The target was the host attachment protein from Noviherbaspirillum.

Target sequence: MNATWIVSANASRARFFSQSNLTEPLEEINDMVNEGSRLRMVESTESDKRGPTAGTKSMHNTGGAVPNKLYEPPTTPDVREAELFARDIASYLLENQRDGRFDKLSVVAAPQFLGMLRKVLDPQVQSAIDVEIDKDYTQYNPGQLRDQIQTYKGKS

Starting minibinder sequence: SERERRLFERFLRYYPSGRLMFKRYRELKKNKGSLSEAERRQYRSYKRLFKRLRRFVENGGDLEEDDEEDDEEDDEEIEEFYRRYFLAQ

A model of the two together, with the target as the first chain:
Amino acid sequence: MNATWIVSANASRARFFSQSNLTEPLEEINDMVNEGSRLRMVESTESDKRGPTAGTKSMHNTGGAVPNKLYEPPTTPDVREAELFARDIASYLLENQRDGRFDKLSVVAAPQFLGMLRKVLDPQVQSAIDVEIDKDYTQYNPGQLRDQIQTYKGKS
Amino acid sequence: SERERRLFERFLRYYPSGRLMFKRYRELKKNKGSLSEAERRQYRSYKRLFKRLRRFVENGGDLEEDDEEDDEEDDEEIEEFYRRYFLAQ
């Protein structure tokens, strides 16, 4: 298998993508949520009246932090919960590396969580990392994420 | 209902990977007796998410407090509810 995987994560969520080569679109293959995160969903007076643009803006960064009242941000996990989540991500990556699902890995994670993740990644997985970005891009769509990764690689 | 469908469609716009998460939830449920600790935590995370979303869609209620223990009956209710949105047309 010659796929590149990308993990985009923070302490609450990890999104996983596969890419056959640099010019191909990213394909989302998994989306993990930290058990320690508490997700709130409340219906607001704006949930239906904002229509498609409200939902689209939230997902496609067209209006910044526009309230989408169907979903609230999760409660931030404590340090222990974040560390456990990082171990779960690391285990998932190692299992799939051993299964031959990828041979290169890009890691994109919020700065503090990137540090936690590096401490628990198996050396075999770490040796496959060719890009490390200390940014929280978990809300980016696959196209935005691909563009950011290419920009980082183009600098080198 | 129409309102329920609109709420569910907005969820999918916010969580575009919702179909993938539900597929993963079903795979973990199918192998529930042999899950690793990491997989069991992910199973519980998906289950909690889908329980909360289902209640929100059905009731429009406040979901401030997470409950509670997972329940075999919950799995069947979740799969029944979401099959029509994620798997069938």
């Amino acid at each position: 298998m010659n796929a590149t995987w990308i993990v985009s994560a923070n302490a609450s969520r990890a999104r996983f993508f596969s890419q056959s080569n640099l010019t191909e679109p990213l394909e989302e293959i998994n989306d993990m949520v930290n058990e320690g995160s508490r997700l709130r969903m409340v219906e607001s007076t704006e949930s239906d009246k904002r229509g498609p643009t409200a939902g689209t803006k939230s997902m496609h960064n067209t209006g910044g932090a526009v309230p989408n009242k169907l979903y609230e941000p999760p409660t931030t996990p404590d340090v222990r919960e974040a560390e456990l989540f990082a171990r779960d991500i690391a285990s998932y990556l190692l299992e799939n590396q051993r299964d031959g699902r990828f041979d290169k890995l890009s890691v994109v994670a919020a700065p503090q969580f990137l540090g936690m993740l590096r401490k628990v990644l198996d050396p075999q997985v770490q040796s496959a990392i060719d890009v490390e970005i200390d940014k929280d891009y978990t809300q980016y769509n696959p196209g935005q994420l691909r563009d950011q990764i290419q920009t980082y690689k183009g600098k080198s | 209902s129409e309102r329920e469908r609109r709420l569910f469609e907005r969820f999918l716009r916010y969580y575009p990977s919702g179909r993938l998460m539900f597929k993963r939830y079903r795979e973990l449920k199918k192998n529930k007796g042999s899950l690793s600790e990491a997989e069991r935590r992910q199973y519980r995370s998906y289950k909690r998410l889908f329980k909360r979303l289902r209640r929100f869609v059905e009731n429009g209620g406040d979901l401030e407090e997470d409950d509670e223990e997972d329940d075999e009956e919950d799995d069947e209710e979740i799969e029944e509810f979401y099959r029509r949105y994620f798997l069938a047309q």

All structures and binding effects described here were predicted by computation, not measured.

## Variant 1

In binder helix 3, serine 45 went to glycine and tyrosine 46 to lysine. Ser45 had hydrogen-bonded to the target backbone at Val33 and Glu35, and Tyr46 to target Asn30 and the Asp31 backbone. Predicted effect on the binder's hold: much tighter than the start.

Lys46 formed a salt bridge with target Asp31, while Gly45 kept little contact. Charge pairing and reduced bulk may have outweighed the lost hydrogen bonds. This variant became the incumbent.

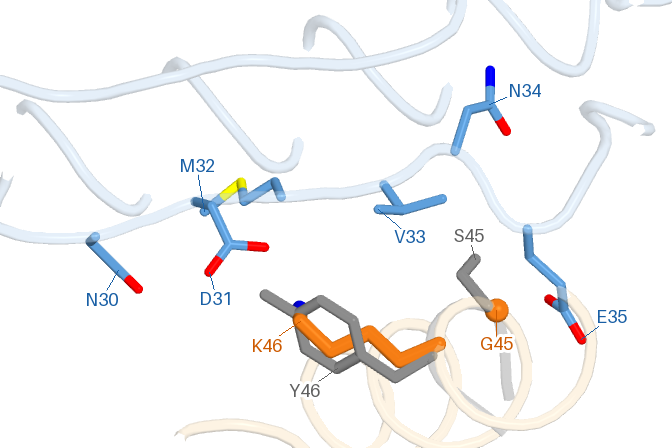
Serine 45 to glycine and tyrosine 46 to lysine, with old side chains gray, new ones orange and target residues Asn30 through Glu35 blue. The close-ups each come from a single predicted structure, whose polar contacts are dashed; only those that persist from model to model count as bonds in the text.

## Variant 2

Arginine 24 went to lysine in helix 2, and glutamine 42 to asparagine in helix 3. Arg24 had hydrogen-bonded to target Asn30; Gln42 had touched target Met32 and bonded to the Val33 backbone. In this variant, the modelled hold was stronger.

Lys24 lay against target Asn30 and bonded to the Ile29 backbone. Asn42 kept glutamine's contacts with a shorter side chain, perhaps drawing the helix closer, since binder Ala38 now reached target Asp88. Both mutations were kept.

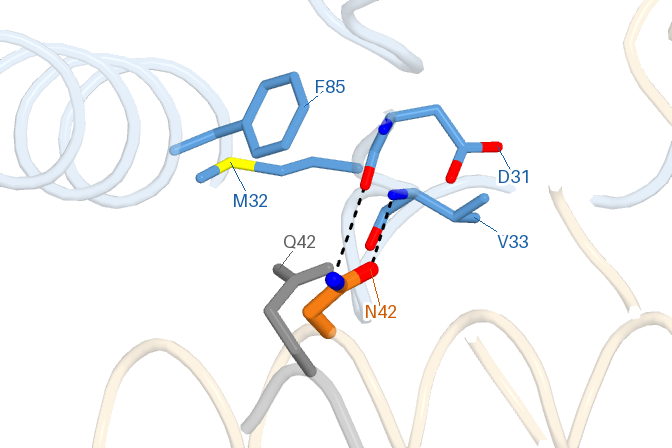
Glutamine 42 to asparagine, beside target Met32 and Val33.

## Variant 3

The mutations were arginine 10 to glutamate (helix 1), arginine 41 to alanine and arginine 44 to tryptophan (helix 3), and glutamate 65 to aspartate (a loop, without steady contact). The arginines had formed salt bridges with target Glu43, Asp88 and Glu35, respectively. Predicted affinity sank far below the incumbent's.

Those bridges vanished and the binder shifted. Removing positive charge opposite acidic target residues was the likely cost.

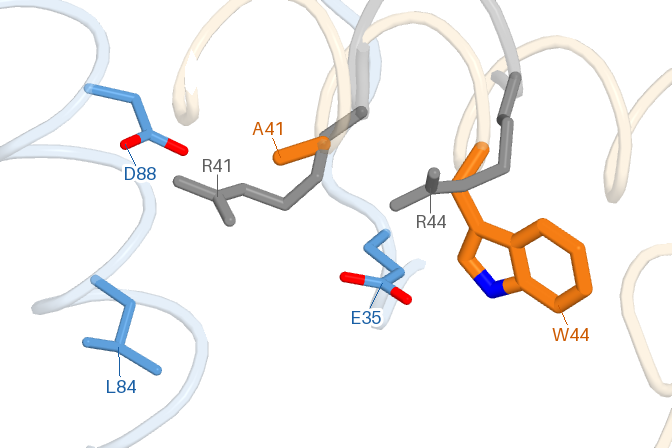
Arginine 41 to alanine and arginine 44 to tryptophan, near target Glu35, Leu84 and Asp88.

## Variant 4

Binder arginine 13, in helix 1 and grazing target Gln139, went to glutamine. Asparagine 42, against target Met32 and Val33, returned to glutamine. Computed effect on the hold: looser.

Both positions kept their contacts, but binder Ala38, Arg41 and Lys46 lost the packing gained in variant 2. This supported the idea that asparagine seated helix 3 better, although position 13 could also have contributed.

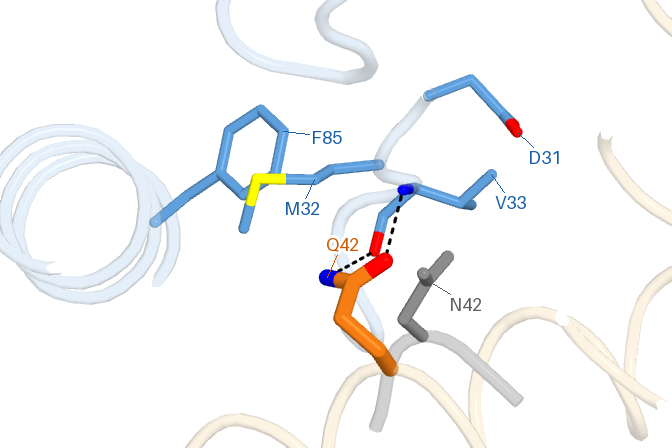
Asparagine 42 to glutamine, beside target Met32 and Val33.

## Variant 5

This variant combined arginine 3 to histidine, lysine 24 to tryptophan, asparagine 42 to tyrosine and phenylalanine 56 to tyrosine. Arg3, in helix 1, had no steady partner. Lys24 had touched target Ile29 and Asn30, Asn42 target Met32 and Val33, and Phe56, in helix 3, target Met41 and Val42. The predicted hold was much weaker.

No reliable bound arrangement emerged. Large rings at 24 and 42 may have crowded the target strand.

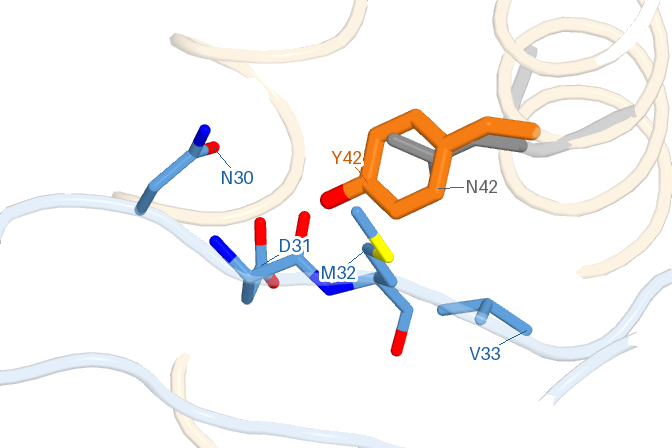
Asparagine 42 to tyrosine, laid onto the earlier design's pose beside target Asn30 through Val33.

## Variant 6

Leucine 20 went to histidine, asparagine 42 to methionine, lysine 46 to phenylalanine and phenylalanine 56 to methionine. Leu20, in helix 2, had rested on target Glu28 and Asn30; Asn42 and Lys46 had held target Asp31 through Val33; Phe56 had covered target Met41 and Val42. Expected affinity fell far below the incumbent's.

The binder could not be placed with confidence. One plausible cause was that nonpolar side chains at 42 and 46 could not supply the earlier hydrogen bonds and salt bridge.

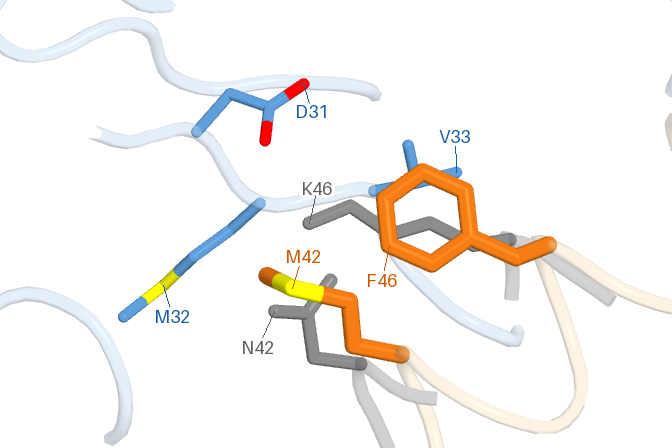
Asparagine 42 to methionine and lysine 46 to phenylalanine, overlaid on the earlier pose near target Asp31 through Val33.

## Variant 7

Leucine 7 went to isoleucine in helix 1, and serine 17 to arginine in the following loop. Leu7 had lacked steady contact, whereas Ser17 had hydrogen-bonded to target Arg13 and Glu28. Predicted effect on the hold: much looser.

The complex was too uncertain for contacts to be read. A long, positive side chain may have fitted poorly near target Arg13 and Arg15.

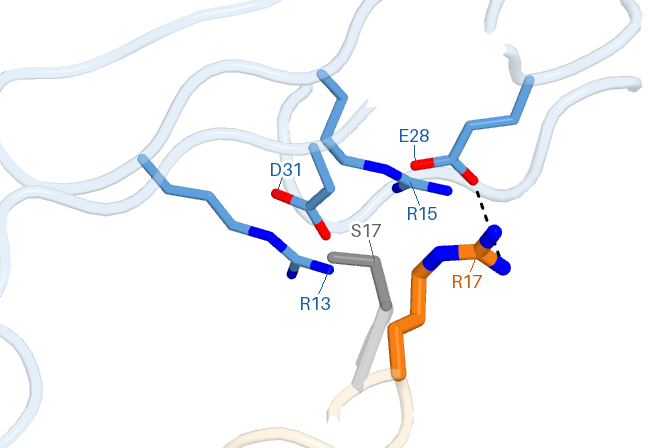
Serine 17 to arginine, with target Arg13, Arg15, Glu28 and Asp31.

## Variant 8

The mutations were serine 17 to glycine, glycine 18 to alanine (helix 2) and arginine 52 to glutamate (helix 3). Ser17 had bonded to target Arg13 and Glu28, Gly18 had no steady partner, and Arg52 had only brushed target Leu39. In this variant, the computed hold was stronger.

The binder shifted, and Glu52 formed a salt bridge with target Arg38 and a hydrogen bond to the Leu39 backbone. Binder Pro16 gained a backbone hydrogen bond to target Arg13 and contact with Arg15. The charge reversal probably suited Arg38, while glycine may have let the loop settle closer. All three mutations were carried forward.

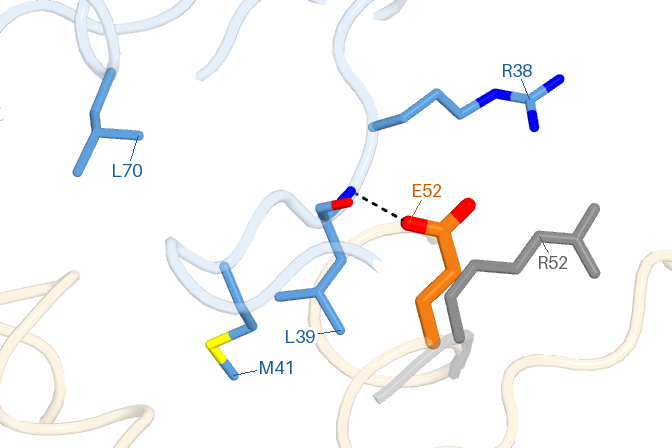
Arginine 52 to glutamate, beside target Arg38 and Leu39.

## Variant 9

Tyrosine 14 went to leucine (helix 1), lysine 24 to arginine, asparagine 42 to phenylalanine and glutamate 52 to arginine. Tyr14 had touched target Met41 and Val42, Lys24 target Asn30, Asn42 target Met32 and Val33, and Glu52 target Arg38 and Leu39. Predicted affinity dropped far below the incumbent's.

No dependable placement was found. Restoring a positive charge near target Arg38 and removing Asn42's hydrogen-bonding amide were both plausible causes.

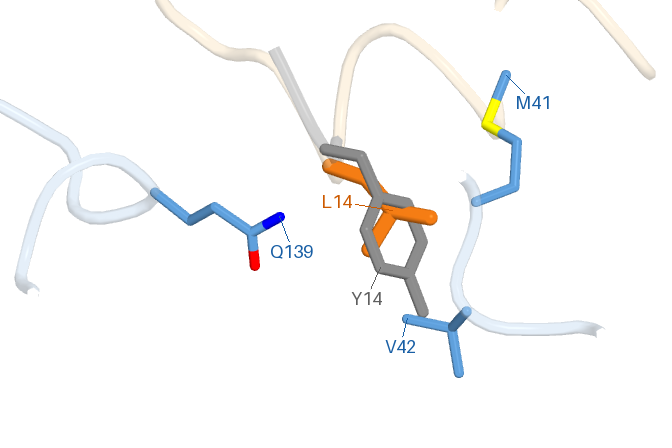
Tyrosine 14 to leucine, superimposed on the earlier pose near target Met41, Val42 and Gln139.

## Variant 10

In helix 2, methionine 21 went to lysine and lysine 24 to serine. Met21 had lain against target Asp31 and Val33, and Lys24 against target Asn30. Modelled effect on the hold: much looser.

Lys21 gained a salt bridge with target Asp31 but sat near the positive Arg13, and Ser24 hardly reached the target. The binder shifted, its Phe11 leaving target Met41. Repulsion and lost packing probably outweighed the new bridge.

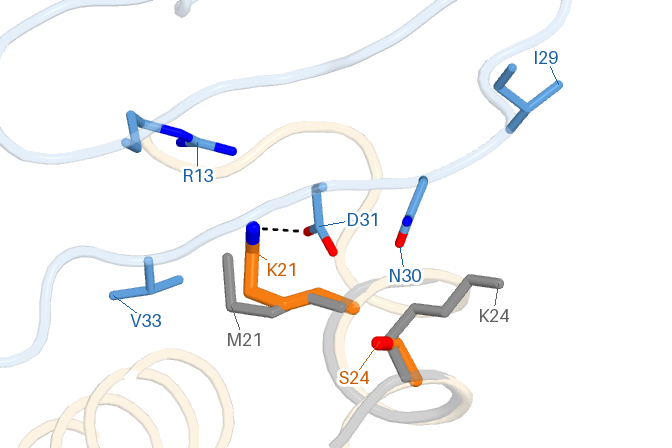
Methionine 21 to lysine and lysine 24 to serine, near target Arg13, Asn30 and Asp31.

## Variant 11

Glutamate 9 went to serine (helix 1), leucine 63 to glutamate and aspartate 66 to valine (the loop after helix 3), and tyrosine 82 to methionine (helix 4). Leu63 had grazed target Leu39; the others had no steady contact. In this variant, the predicted hold was stronger.

Glu63 and Val66 only skimmed target Leu39 and Arg38, respectively, while binder Arg10 gained a hydrogen bond to the target Met41 backbone. The mutated residues' own contacts did not explain the gain. This variant became the incumbent.

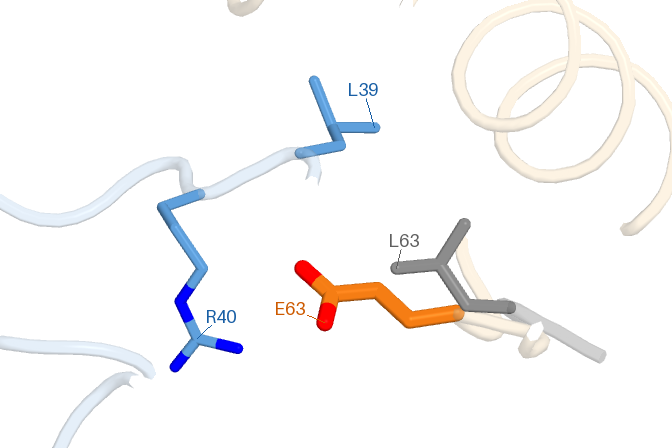
Leucine 63 to glutamate near target Leu39 and Arg40, with the old binder laid onto the new pose.

## Variant 12

Tyrosine 15 went to histidine and glycine 17 to arginine in the first loop, with alanine 38 to isoleucine and leucine 53 to phenylalanine in helix 3. Tyr15 had contacted target Arg13, Leu39 and Arg40, and Ala38 target Asp88; the other two had made only glancing contact. Computed affinity sank far below the incumbent's.

The binder shifted, and His15 retained only target Arg13. Arg17 paired with target Glu28 but approached the like-charged Arg15, and binder Pro16 lost its bond to target Arg13. Disruption of this loop was a likely cause.

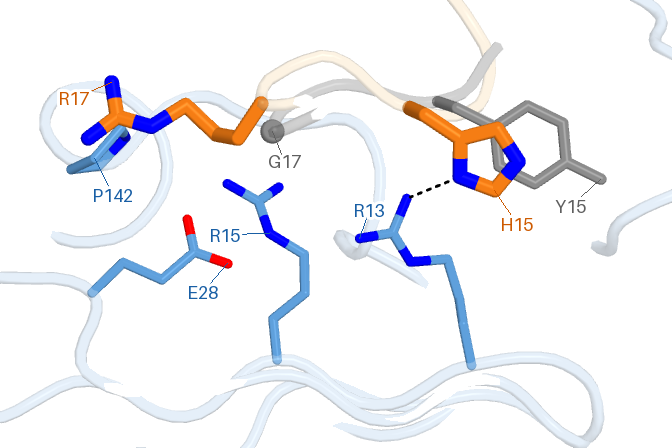
Tyrosine 15 to histidine and glycine 17 to arginine near target Arg13, Arg15 and Glu28, with the old binder overlaid on the new pose.

## Variant 13

Glycine 17 went to aspartate and asparagine 42 to methionine. Gly17 had brushed target Arg13, Arg15 and Glu28, while Asn42 had held target Met32 and Val33. Predicted effect on the hold: much looser.

Asp17 bridged to both target arginines but lay near the acidic Glu28 and Asp31. Binder Pro16 lost contacts with those arginines, and Met42 made no bond to the target Val33 backbone. This patch of mixed charge may have suited neither sign at 17, though neither was tested alone.

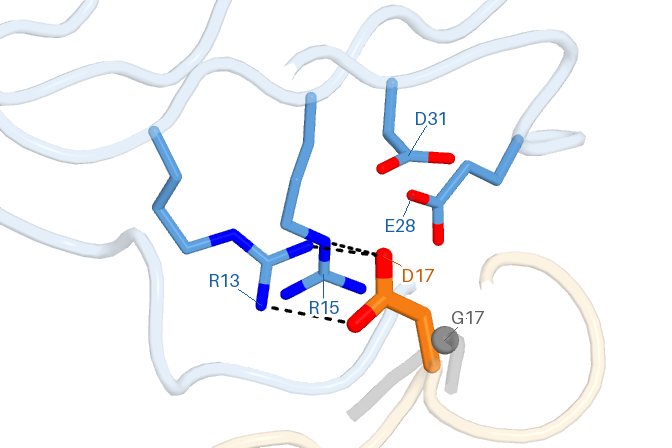
Glycine 17 to aspartate, among target Arg13, Arg15, Glu28 and Asp31.

## Variant 14

The mutations were phenylalanine 11 to asparagine (helix 1), alanine 38 to leucine, lysine 46 to asparagine and glutamate 65 to lysine. Phe11 had covered target Leu39 and Met41, Ala38 had touched target Asp88, Lys46 had held target Asp31 and Val33, and Glu65 had grazed target Arg38. The modelled hold was much weaker.

The binder moved. Asn11 bonded to the target Val42 backbone but left Leu39, and Asn46 did not reach target Asp31. Losing aromatic packing and a salt bridge together probably hurt.

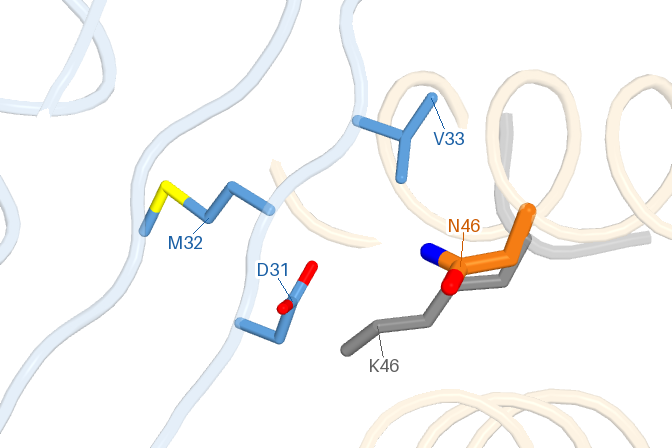
Lysine 46 to asparagine, beside target Asp31 through Val33.

## Variant 15

Leucine 20 went to valine, methionine 21 to glutamine, leucine 49 to phenylalanine and glutamate 52 to glutamine. The first pair had lined the target strand between Glu28 and Val33. The second, in helix 3, had touched target Leu39, with Glu52 also bridging to target Arg38. Expected affinity fell far below the incumbent's.

The binder shifted, Val20 missed target Ile29, and neutral Gln52 lost the bridge. New interactions, including binder Gln21 with target Asp31 and binder Glu68 with target Arg38, apparently did not compensate.

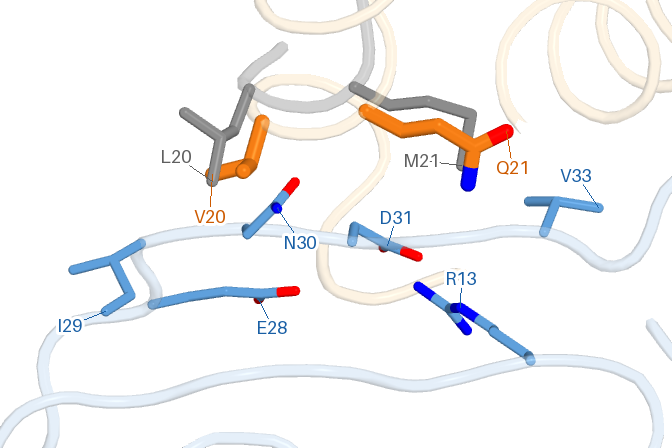
Leucine 20 to valine and methionine 21 to glutamine, near target Glu28 through Asp31.

## Variant 16

In helix 1, arginine 10 went to methionine and tyrosine 14 to lysine. Arg10 had bonded to the target Met41 backbone, and Tyr14 had lain across target Met41 through Glu43. Predicted effect on the hold: neither appreciably tighter nor looser.

Both new residues touched target Met41, Lys14 paired with target Glu43, and binder Glu63 bonded to the nearby target backbone. These gains may have balanced the losses. The incumbent stayed.

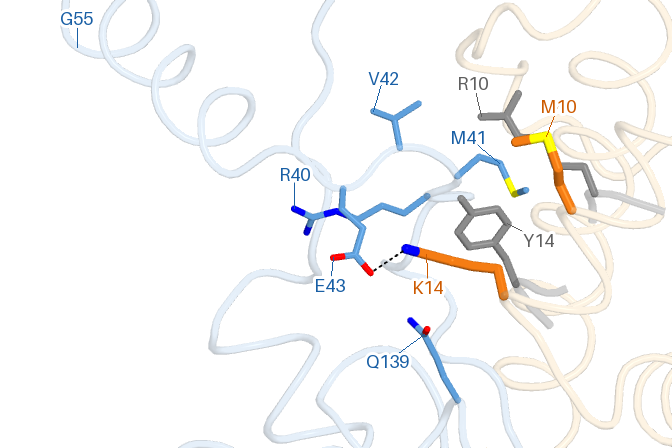
Arginine 10 to methionine and tyrosine 14 to lysine, near target Arg40 through Glu43.

## Variant 17

Tyrosine 14, against target Met41 through Glu43, again went to lysine, now with arginine 26 to glutamine at a helix 2 position lacking steady contact. The computed hold was essentially unchanged.

Lys14 rested on target Arg40 and Met41. Binder Arg10 lost its bond to the target Met41 backbone while binder Glu63 gained one, suggesting another even exchange. Neither mutation was kept.

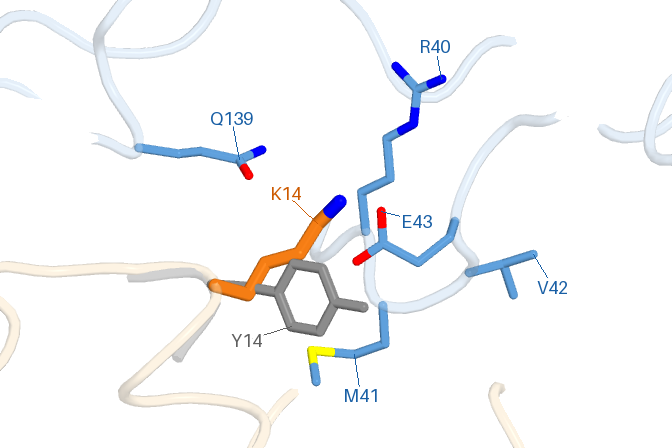
Tyrosine 14 to lysine, with target Arg40 through Glu43 and Gln139.

## Variant 18

Alanine 18 went to valine and leucine 49 to lysine. Ala18 had grazed target Arg13, and Leu49 had rested on target Leu39. Predicted affinity stayed about level with the incumbent's.

Lys49 kept that contact, probably through its hydrocarbon stem, and hydrogen-bonded to target Ser37. The binder shifted, trading some contacts with target Met41 for others with Leu70. Neither mutation was adopted.

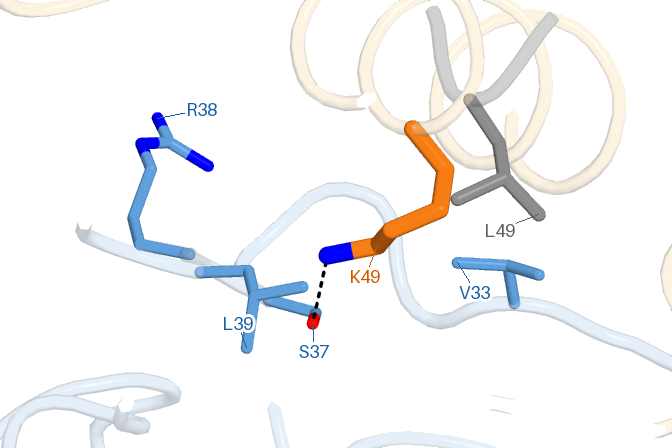
Leucine 49 to lysine, beside target Ser37 through Leu39.

## The final design and the target's preferences

Variant 11 was the best overall, with a predicted hold far stronger than the start's and a confidently modelled interface. It carried the mutations of variants 1, 2, 8 and 11.

Final sequence: SERERRLFSRFLRYYPGARLMFKKYRELKKNKGSLSEAERRNYRGKKRLFKELRRFVENGGDEEEVDEEDDEEDDEEIEEFMRRYFLAQ

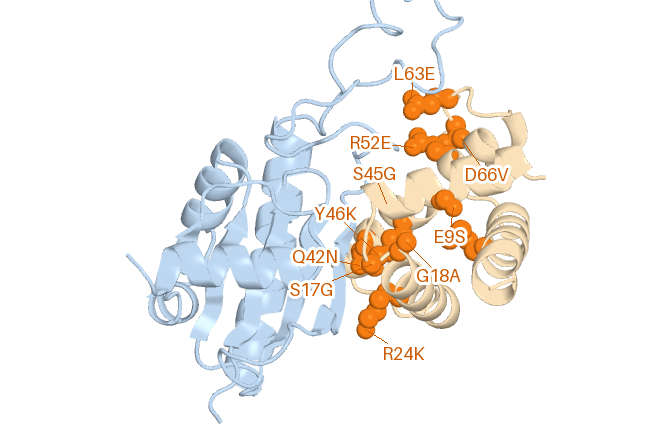
The final complex, with the target pale blue, the binder pale orange and side chains differing from the start as orange spheres.

Because mutations always came in groups, preferences at single positions remained inferences. The predictions favored charges matched to their local partners: binder Arg41, Arg44 and Lys46 opposite target Asp88, Glu35 and Asp31, and binder Glu52 opposite target Arg38. Along the target strand from Glu28 to Val33, they favored nonpolar Leu20 and Met21, a long side chain such as lysine at 24, and the short amide of Asn42.

The target loop around Leu39 and Met41 was covered by binder Phe11, Tyr15, Leu49 and Phe56, favoring aromatic or aliphatic surfaces, although binder positions 14 and 49 tolerated lysine. Glycine suited position 17, beside Pro16 and its backbone bonds to target Arg13 and Arg15.

The predictions argued against charged residues at 17, anything larger than asparagine at 42, removing the established salt bridges, and adding a new bridge that also brought like charges together.